Side-chain substitutions in a minibinder against YqfC

A lone tyrosine sits on a strand of the sporulation protein YqfC from Bacillota, in a site that mixes leucines and isoleucine with polar and charged residues. That site is the target of the 72-residue helical minibinder discussed here. All structures and outcomes below come from computed predictions, not from measurements of binding.

Target sequence: MDLRRGVSEALDLPKEIMLDLPLISLMGREEITIENHKGILTYGEESIRIGTKAGTLCIRGEDLGLKQLTTDVLVITGKVVALEFLT

Starting binder: SVTLEEAKEAGRKVLRDHGDDEDTRNLVLNILEYLDSGLLDEEQIAMTYHILKDVYPRAGRKARRAAAEANN

Modelled complex:
């Protein structure tokens, strides 16, 4: 399992896997940007759950809001307290 | 279930009602482009509609309500 996954895929990674991985960027504790998201699953002032290829991302905080939602980028504002992948 | 056109109309309504606010206008224009991408499945369309119809005004209303409670 790990041998086939690690060696073969590292040398010639499928483009779609690399393009699907979430890229998460934090500007201080005021904005969080999620690239390659798979949509918002739940939306509230204290938590937002986002689908990603890597699993469900839960953002917890206070006064969370949505600044941008496009096919490529999701920008959440507010006081960010925690980031957690739910499994 | 929510159709793509119903979700888009919800976005247009937000623009009519709140489009004078620059942040709201920019966000909703982003969401309308997201809806028009052709990439959303039924659940993504429905959640986007929910955000436009219910949750988006709720966030602003809750902030005003919290301020009112602090003054009481």
């Amino acid at each position: 399992m790990d041998l086939r996954r690690g060696v073969s895929e590292a040398l010639d990674l499928p483009k779609e896997i690399m393009l699907d991985l979430p890229l998460i960027s934090l500007m201080g504790r005021e904005e969080i940007t999620i690239e390659n998201h798979k949509g918002i699953l739940t939306y509230g002032e204290e938590s937002i759950r986002i689908g990603t290829k890597a699993g469900t991302l839960c953002i917890r905080g206070e006064d969370l809001g949505l600044k941008q939602l496009t096919t490529d980028v999701l920008v959440i504002t507010g006081k960010v307290v925690a980031l957690e992948f739910l499994t | 279930s929510v159709t793509l056109e119903e979700a888009k109309e919800a976005g247009r309504k937000v623009l009519r009602d709140h489009g004078d606010d620059e942040d709201t206008r920019n966000l909703v224009l982003n969401i309308l482009e997201y809806l028009d991408s052709g990439l959303l499945d039924e659940e993504q369309i429905a959640m986007t509609y929910h955000i436009l119809k219910d949750v988006y005004p709720r966030a602003g209303r809750k902030a005003r309500r919290a301020a009112a409670e602090a003054n009481n």

Each mutant is built on the best design so far, the baseline, and compared with it. Substitutions are always in the binder.

The first mutant changes glutamine 44 to arginine in helix 3, where the glutamine hydrogen-bonds to the backbone of target Lys38. This is predicted to be helpful, and Arg44 joins the baseline. The same bond persists, so the gain may come from arginine being a longer, charged donor.

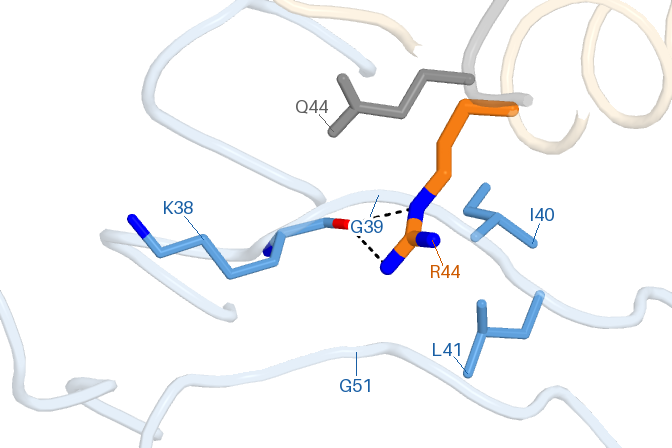
Glutamine 44 to arginine, with the old side chain gray, the new one orange, and target residues including Lys38, Gly39 and Leu41 blue. Each close-up shows one of several predicted models, with close polar atoms joined by dashes; the text goes by what most predictions agree on, which may be fewer bonds.

Next, tyrosine 34 to isoleucine comes with lysine 62 to asparagine. Tyr34 in helix 2 lies against target His37, Leu69, Thr70 and Thr71, while Lys62 in helix 3 forms a salt bridge with target Asp63. The pair is predicted to be very harmful. No reliable binding arrangement emerges, perhaps because isoleucine cannot cover the ring's surface, though either substitution could contribute.

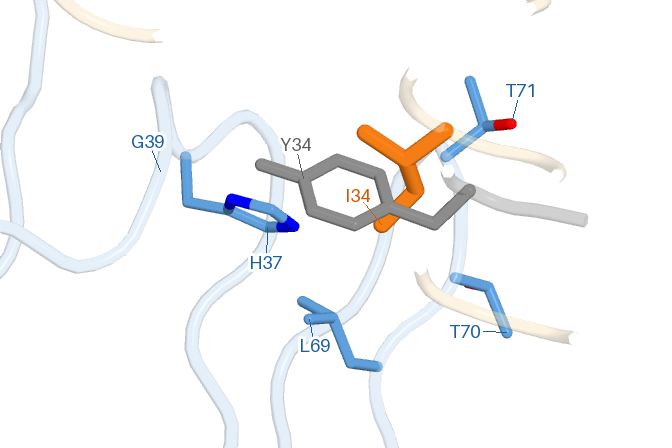
Tyrosine 34 to isoleucine, near target His37, Leu69, Thr70 and Thr71.

Isoleucine 31 to valine shortens a helix 2 side chain touching target Leu69, and arginine 44 to tryptophan replaces the donor to target Lys38. Together they are predicted to be very harmful, and the binder's placement becomes uncertain. Valine may leave a gap, and the rigid indole may fit poorly against the loop.

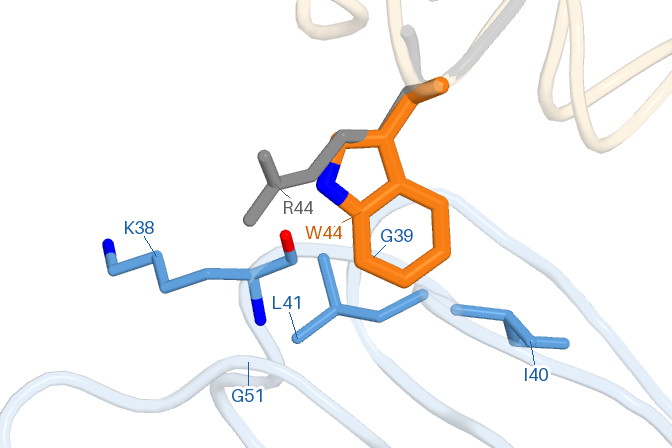
Arginine 44 to tryptophan, overlaid on the earlier pose, near target Lys38, Gly39 and Leu41.

Another mutant combines leucine 27 to tyrosine, arginine 44 to valine and arginine 58 to glutamine. Leu27 in helix 2 contacts target Leu66 and Gln68, Arg44 bonds to target Lys38, and Arg58 in helix 3 pairs with target Glu45. The predicted effect is severely harmful, with no dependable complex. Valine's side chain cannot donate a hydrogen bond, which is one of several possible causes.

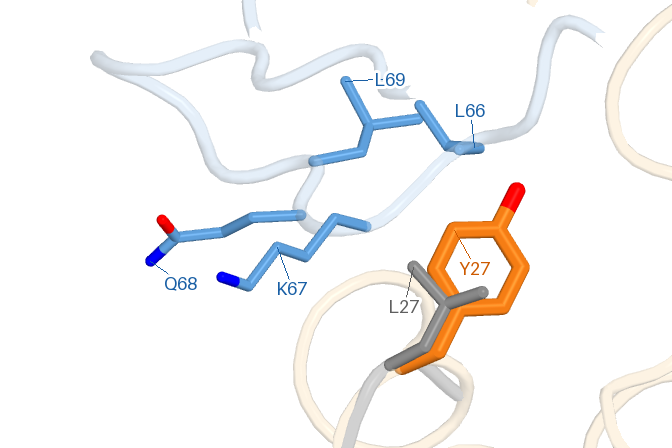
Leucine 27 to tyrosine, overlaid on the earlier pose, beside target Leu66 through Leu69.

Leucine 27 to phenylalanine, isoleucine 31 to valine and isoleucine 51 to phenylalanine reshape the nonpolar face. The first two positions cover target Leu66, Gln68 and Leu69, and Ile51 in helix 3 meets target Ile40 and Tyr43. This combination is predicted to be very harmful. The binder has no clear position despite staying hydrophobic, which suggests that shape matters here.

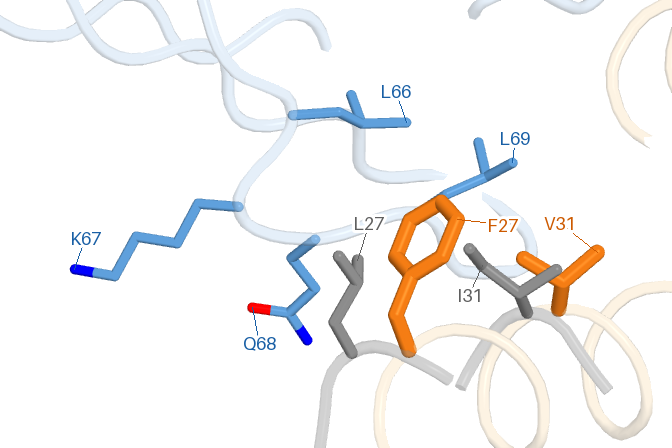
Leucine 27 to phenylalanine and isoleucine 31 to valine, beside target Leu66 through Leu69.

Aspartate 54 to phenylalanine alters a helix 3 residue with no consistent target contact. It is predicted to be harmless but brings no gain, so the baseline stays. Arg44 picks up packing against target Gly39 and Leu41, but the ring itself finds no lasting partner, which may explain the tie.

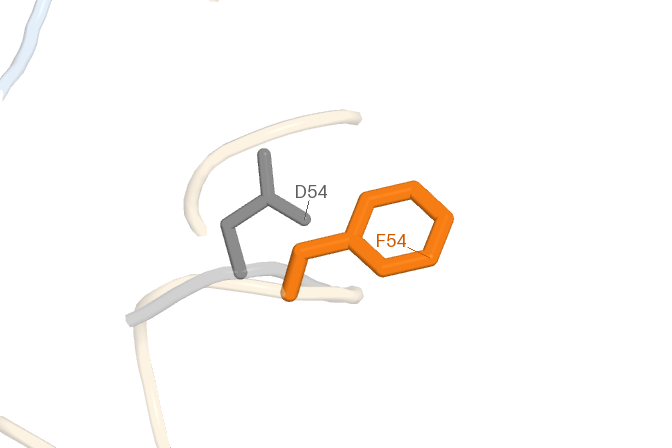
Aspartate 54 to phenylalanine, with no target residue close enough to draw.

Isoleucine 31 to asparagine and tyrosine 34 to phenylalanine change two residues that share target Leu69. The predicted result is strongly harmful, and no trustworthy interface remains. A polar amide against leucine is a plausible cause, although loss of the tyrosine hydroxyl cannot be excluded.

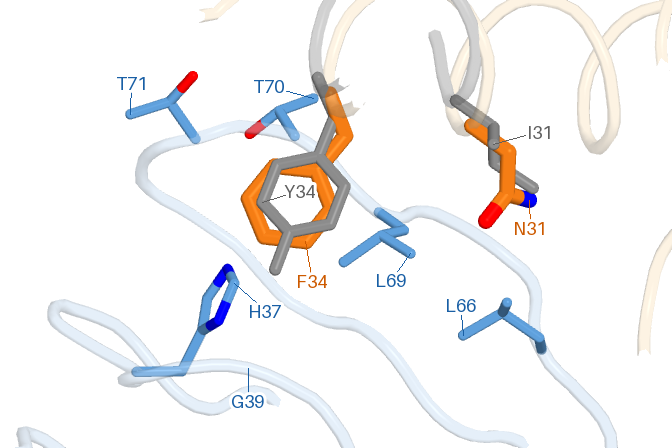
Tyrosine 34 to phenylalanine and isoleucine 31 to asparagine, overlaid on the earlier pose, near target His37 and Leu69.

In the same region, isoleucine 31 to valine and tyrosine 34 to asparagine accompany leucine 39 to phenylalanine, at a loop position touching target Thr71. These are predicted to be very harmful, leaving the binder's position unresolved. Shrinking both side chains over target Leu69 probably removes useful packing.

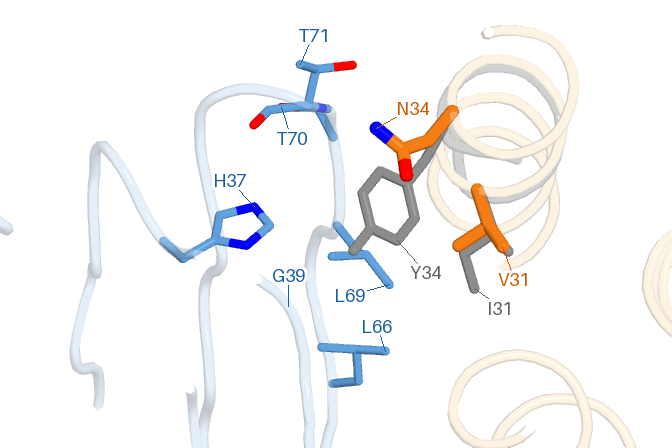
Tyrosine 34 to asparagine and isoleucine 31 to valine, overlaid on the earlier pose, near target Leu69, Thr70 and Thr71.

Leucine 39 to tyrosine, arginine 44 to tryptophan and methionine 47 to serine come next. Leu39 and Arg44 meet target Thr71 and Lys38 respectively, and Met47 in helix 3 stretches across target Ile40, Leu41 and Thr42. Again the mutant is predicted to be very harmful, without a credible complex. Serine seems too short to replace methionine's packing, but its effect is not isolated.

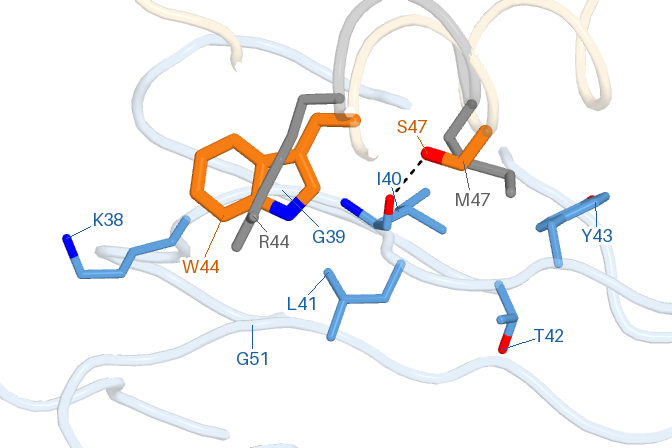
Arginine 44 to tryptophan and methionine 47 to serine, along target Lys38 through Tyr43.

Arginine 44 to glutamine restores the original partner of target Lys38, alongside lysine 13 to arginine in helix 1 and alanine 68 to glutamate in helix 3, both off the interface. The set is predicted to be harmful. Gln44 keeps the backbone bond, Leu27 adds target Lys67, and the other two positions remain out of contact. This fits the earlier preference for arginine at 44.

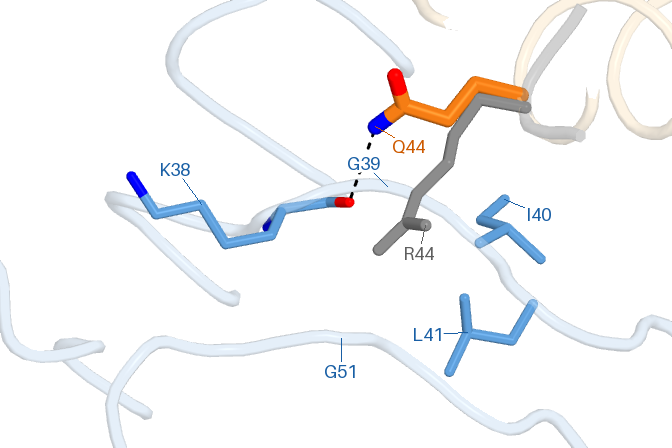
Arginine 44 to glutamine, near target Lys38, Gly39 and Leu41.

Leucine 27 to methionine changes only the residue over target Leu66 and Gln68. It is predicted to be harmful. Methionine keeps both contacts and adds target Lys67, and Arg44 reaches target Gly39, but Arg58 loses its salt bridge to target Glu45. The flexible chain may seat the binder differently than branched leucine does.

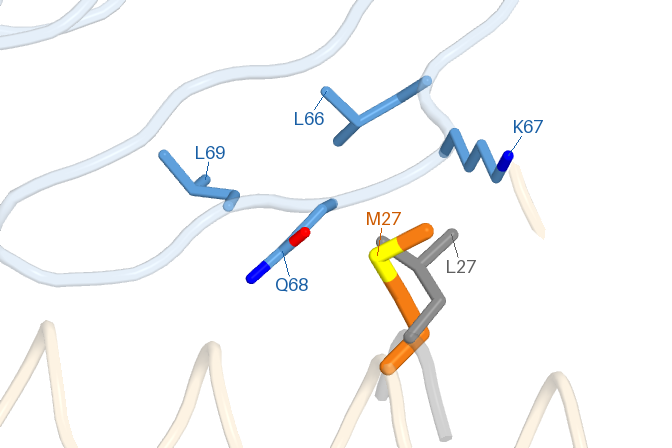
Leucine 27 to methionine, beside target Leu66, Lys67 and Gln68.

Arginine 58 to glutamate reverses the charge paired with target Glu45. The reversal is predicted to be harmless, and the baseline is unchanged. Glu58 disengages while Arg44 gains target Gly39 and Leu41, so the salt bridge appears dispensable or compensated for.

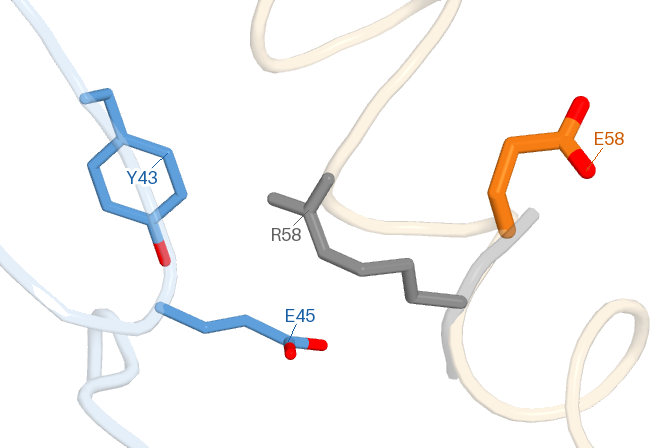
Arginine 58 to glutamate, near target Tyr43 and Glu45.

Arginine 44 to methionine and isoleucine 51 to threonine replace the donor to target Lys38 and the side chain resting against target Ile40 and Tyr43. They are predicted to be very harmful, with no settled placement. Losing a hydrogen bond and nonpolar surface together is a likely reason.

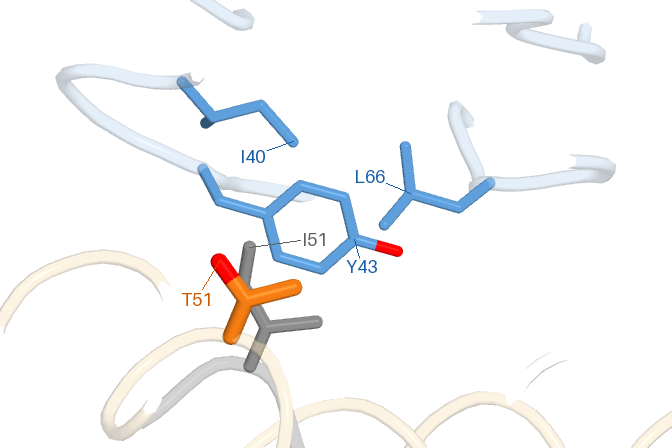
Isoleucine 51 to threonine, near target Ile40, Tyr43 and Leu66.

Arginine 58 to tyrosine swaps the salt-bridge partner of target Glu45 for a ring. This is predicted to be harmless, with no gain, and Arg58 stays. Tyrosine holds no regular contact, further suggesting that this baseline depends little on the bridge.

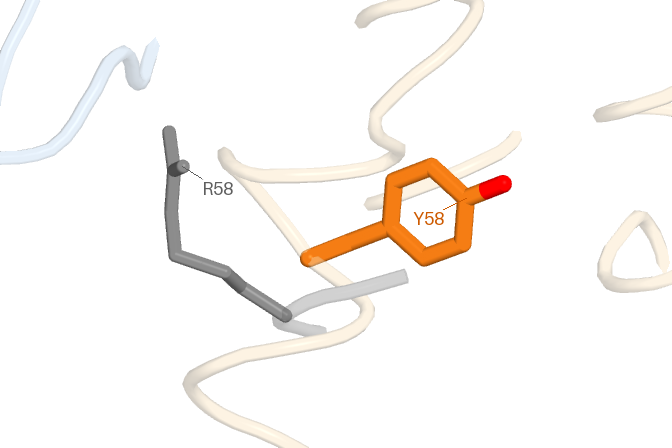
Arginine 58 to tyrosine, with the old binder overlaid on the new pose and no target residue close enough to draw.

Leucine 39 to phenylalanine is paired with lysine 62 to alanine, replacing the residues that touch target Thr71 and form a salt bridge with target Asp63, respectively. The pair is predicted to be helpful, and both enter the baseline. Neither new residue steadily touches the target. However, Arg44 gains target Gly39, Ile51 gains target Leu66, and Arg58 bonds to the backbone of target Leu64. The binder may settle into a better position, though neither substitution can take sole credit.

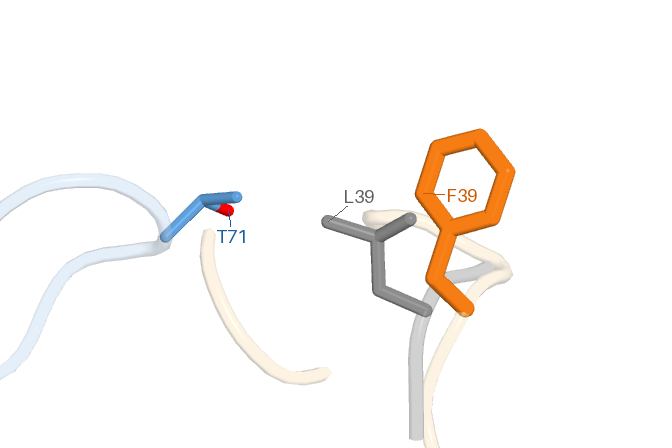
Leucine 39 to phenylalanine, near target Thr71.

On the baseline carrying Phe39 and Ala62, aspartate 54 to phenylalanine comes with alanine 62 to lysine. Asp54 now touches target Tyr43, while Ala62 has no regular partner. The result is predicted to be very harmful. Neither new residue engages, and although Met47 and Val55 gain target Tyr43, Arg58 loses its salt bridge to target Glu45 and its bond to target Leu64, suggesting an unfavorable shift of helix 3.

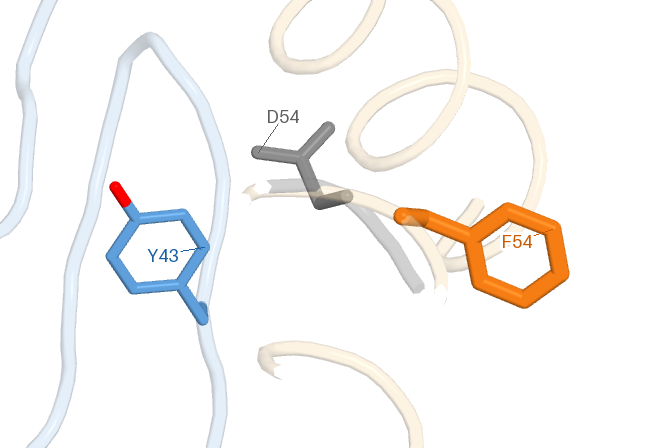
Aspartate 54 to phenylalanine, near target Tyr43.

Lysine 53 to glutamate, at a helix 3 position without steady contact, is then combined with aspartate 54 to phenylalanine and alanine 62 to lysine. This mutant is predicted to be helpful and becomes the baseline. Phe54 lies against target Tyr43, Gly44 and Glu45, while His50 and Arg58 bond to the backbones of target Tyr43 and Asp63 respectively. Only Glu53 distinguishes it from the previous mutant, yet that residue stays off the target, so its effect is presumably indirect.

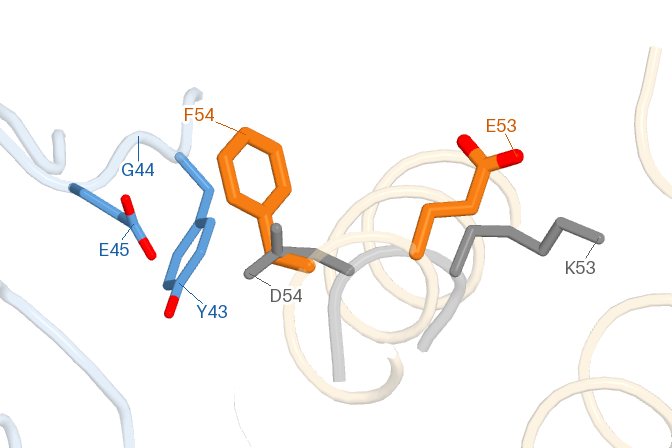
Aspartate 54 to phenylalanine and lysine 53 to glutamate, near target Tyr43, Gly44 and Glu45.

That design is the best overall, predicted to be far better than the start, with a confidently modelled interface. It carries Phe39, Arg44, Glu53 and Phe54, with Lys62 restored.

Final binder: SVTLEEAKEAGRKVLRDHGDDEDTRNLVLNILEYLDSGFLDEERIAMTYHILEFVYPRAGRKARRAAAEANN

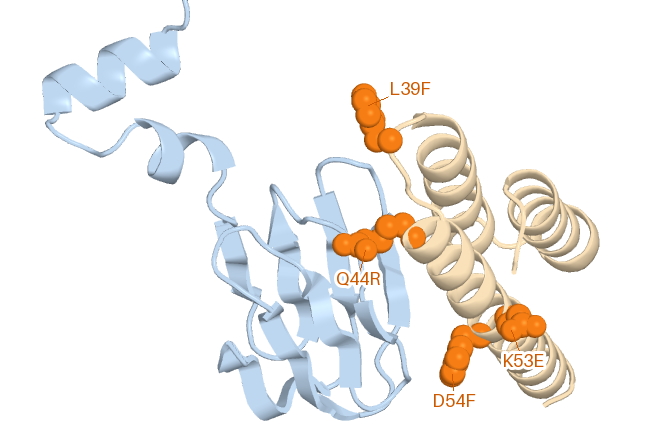
The final complex, with the target pale blue, the binder pale orange and side chains that differ from the start as orange spheres.

The predictions favor a closely fitted hydrophobic face: Leu27, Ile31 and Tyr34 along target Leu66 through Thr71, and Met47 and Ile51 along target Ile40 through Tyr43. Around it, they favor arginine at 44 as a donor to the backbone of target Lys38, and phenylalanine at 54 against target Tyr43 when Glu53 accompanies it. Arg58 and Arg61 complement target Glu45, although position 58 tolerates replacement on an earlier baseline. The predictions argue against methionine at 27, and against combinations that shrink, enlarge or add polarity to the central packing residues.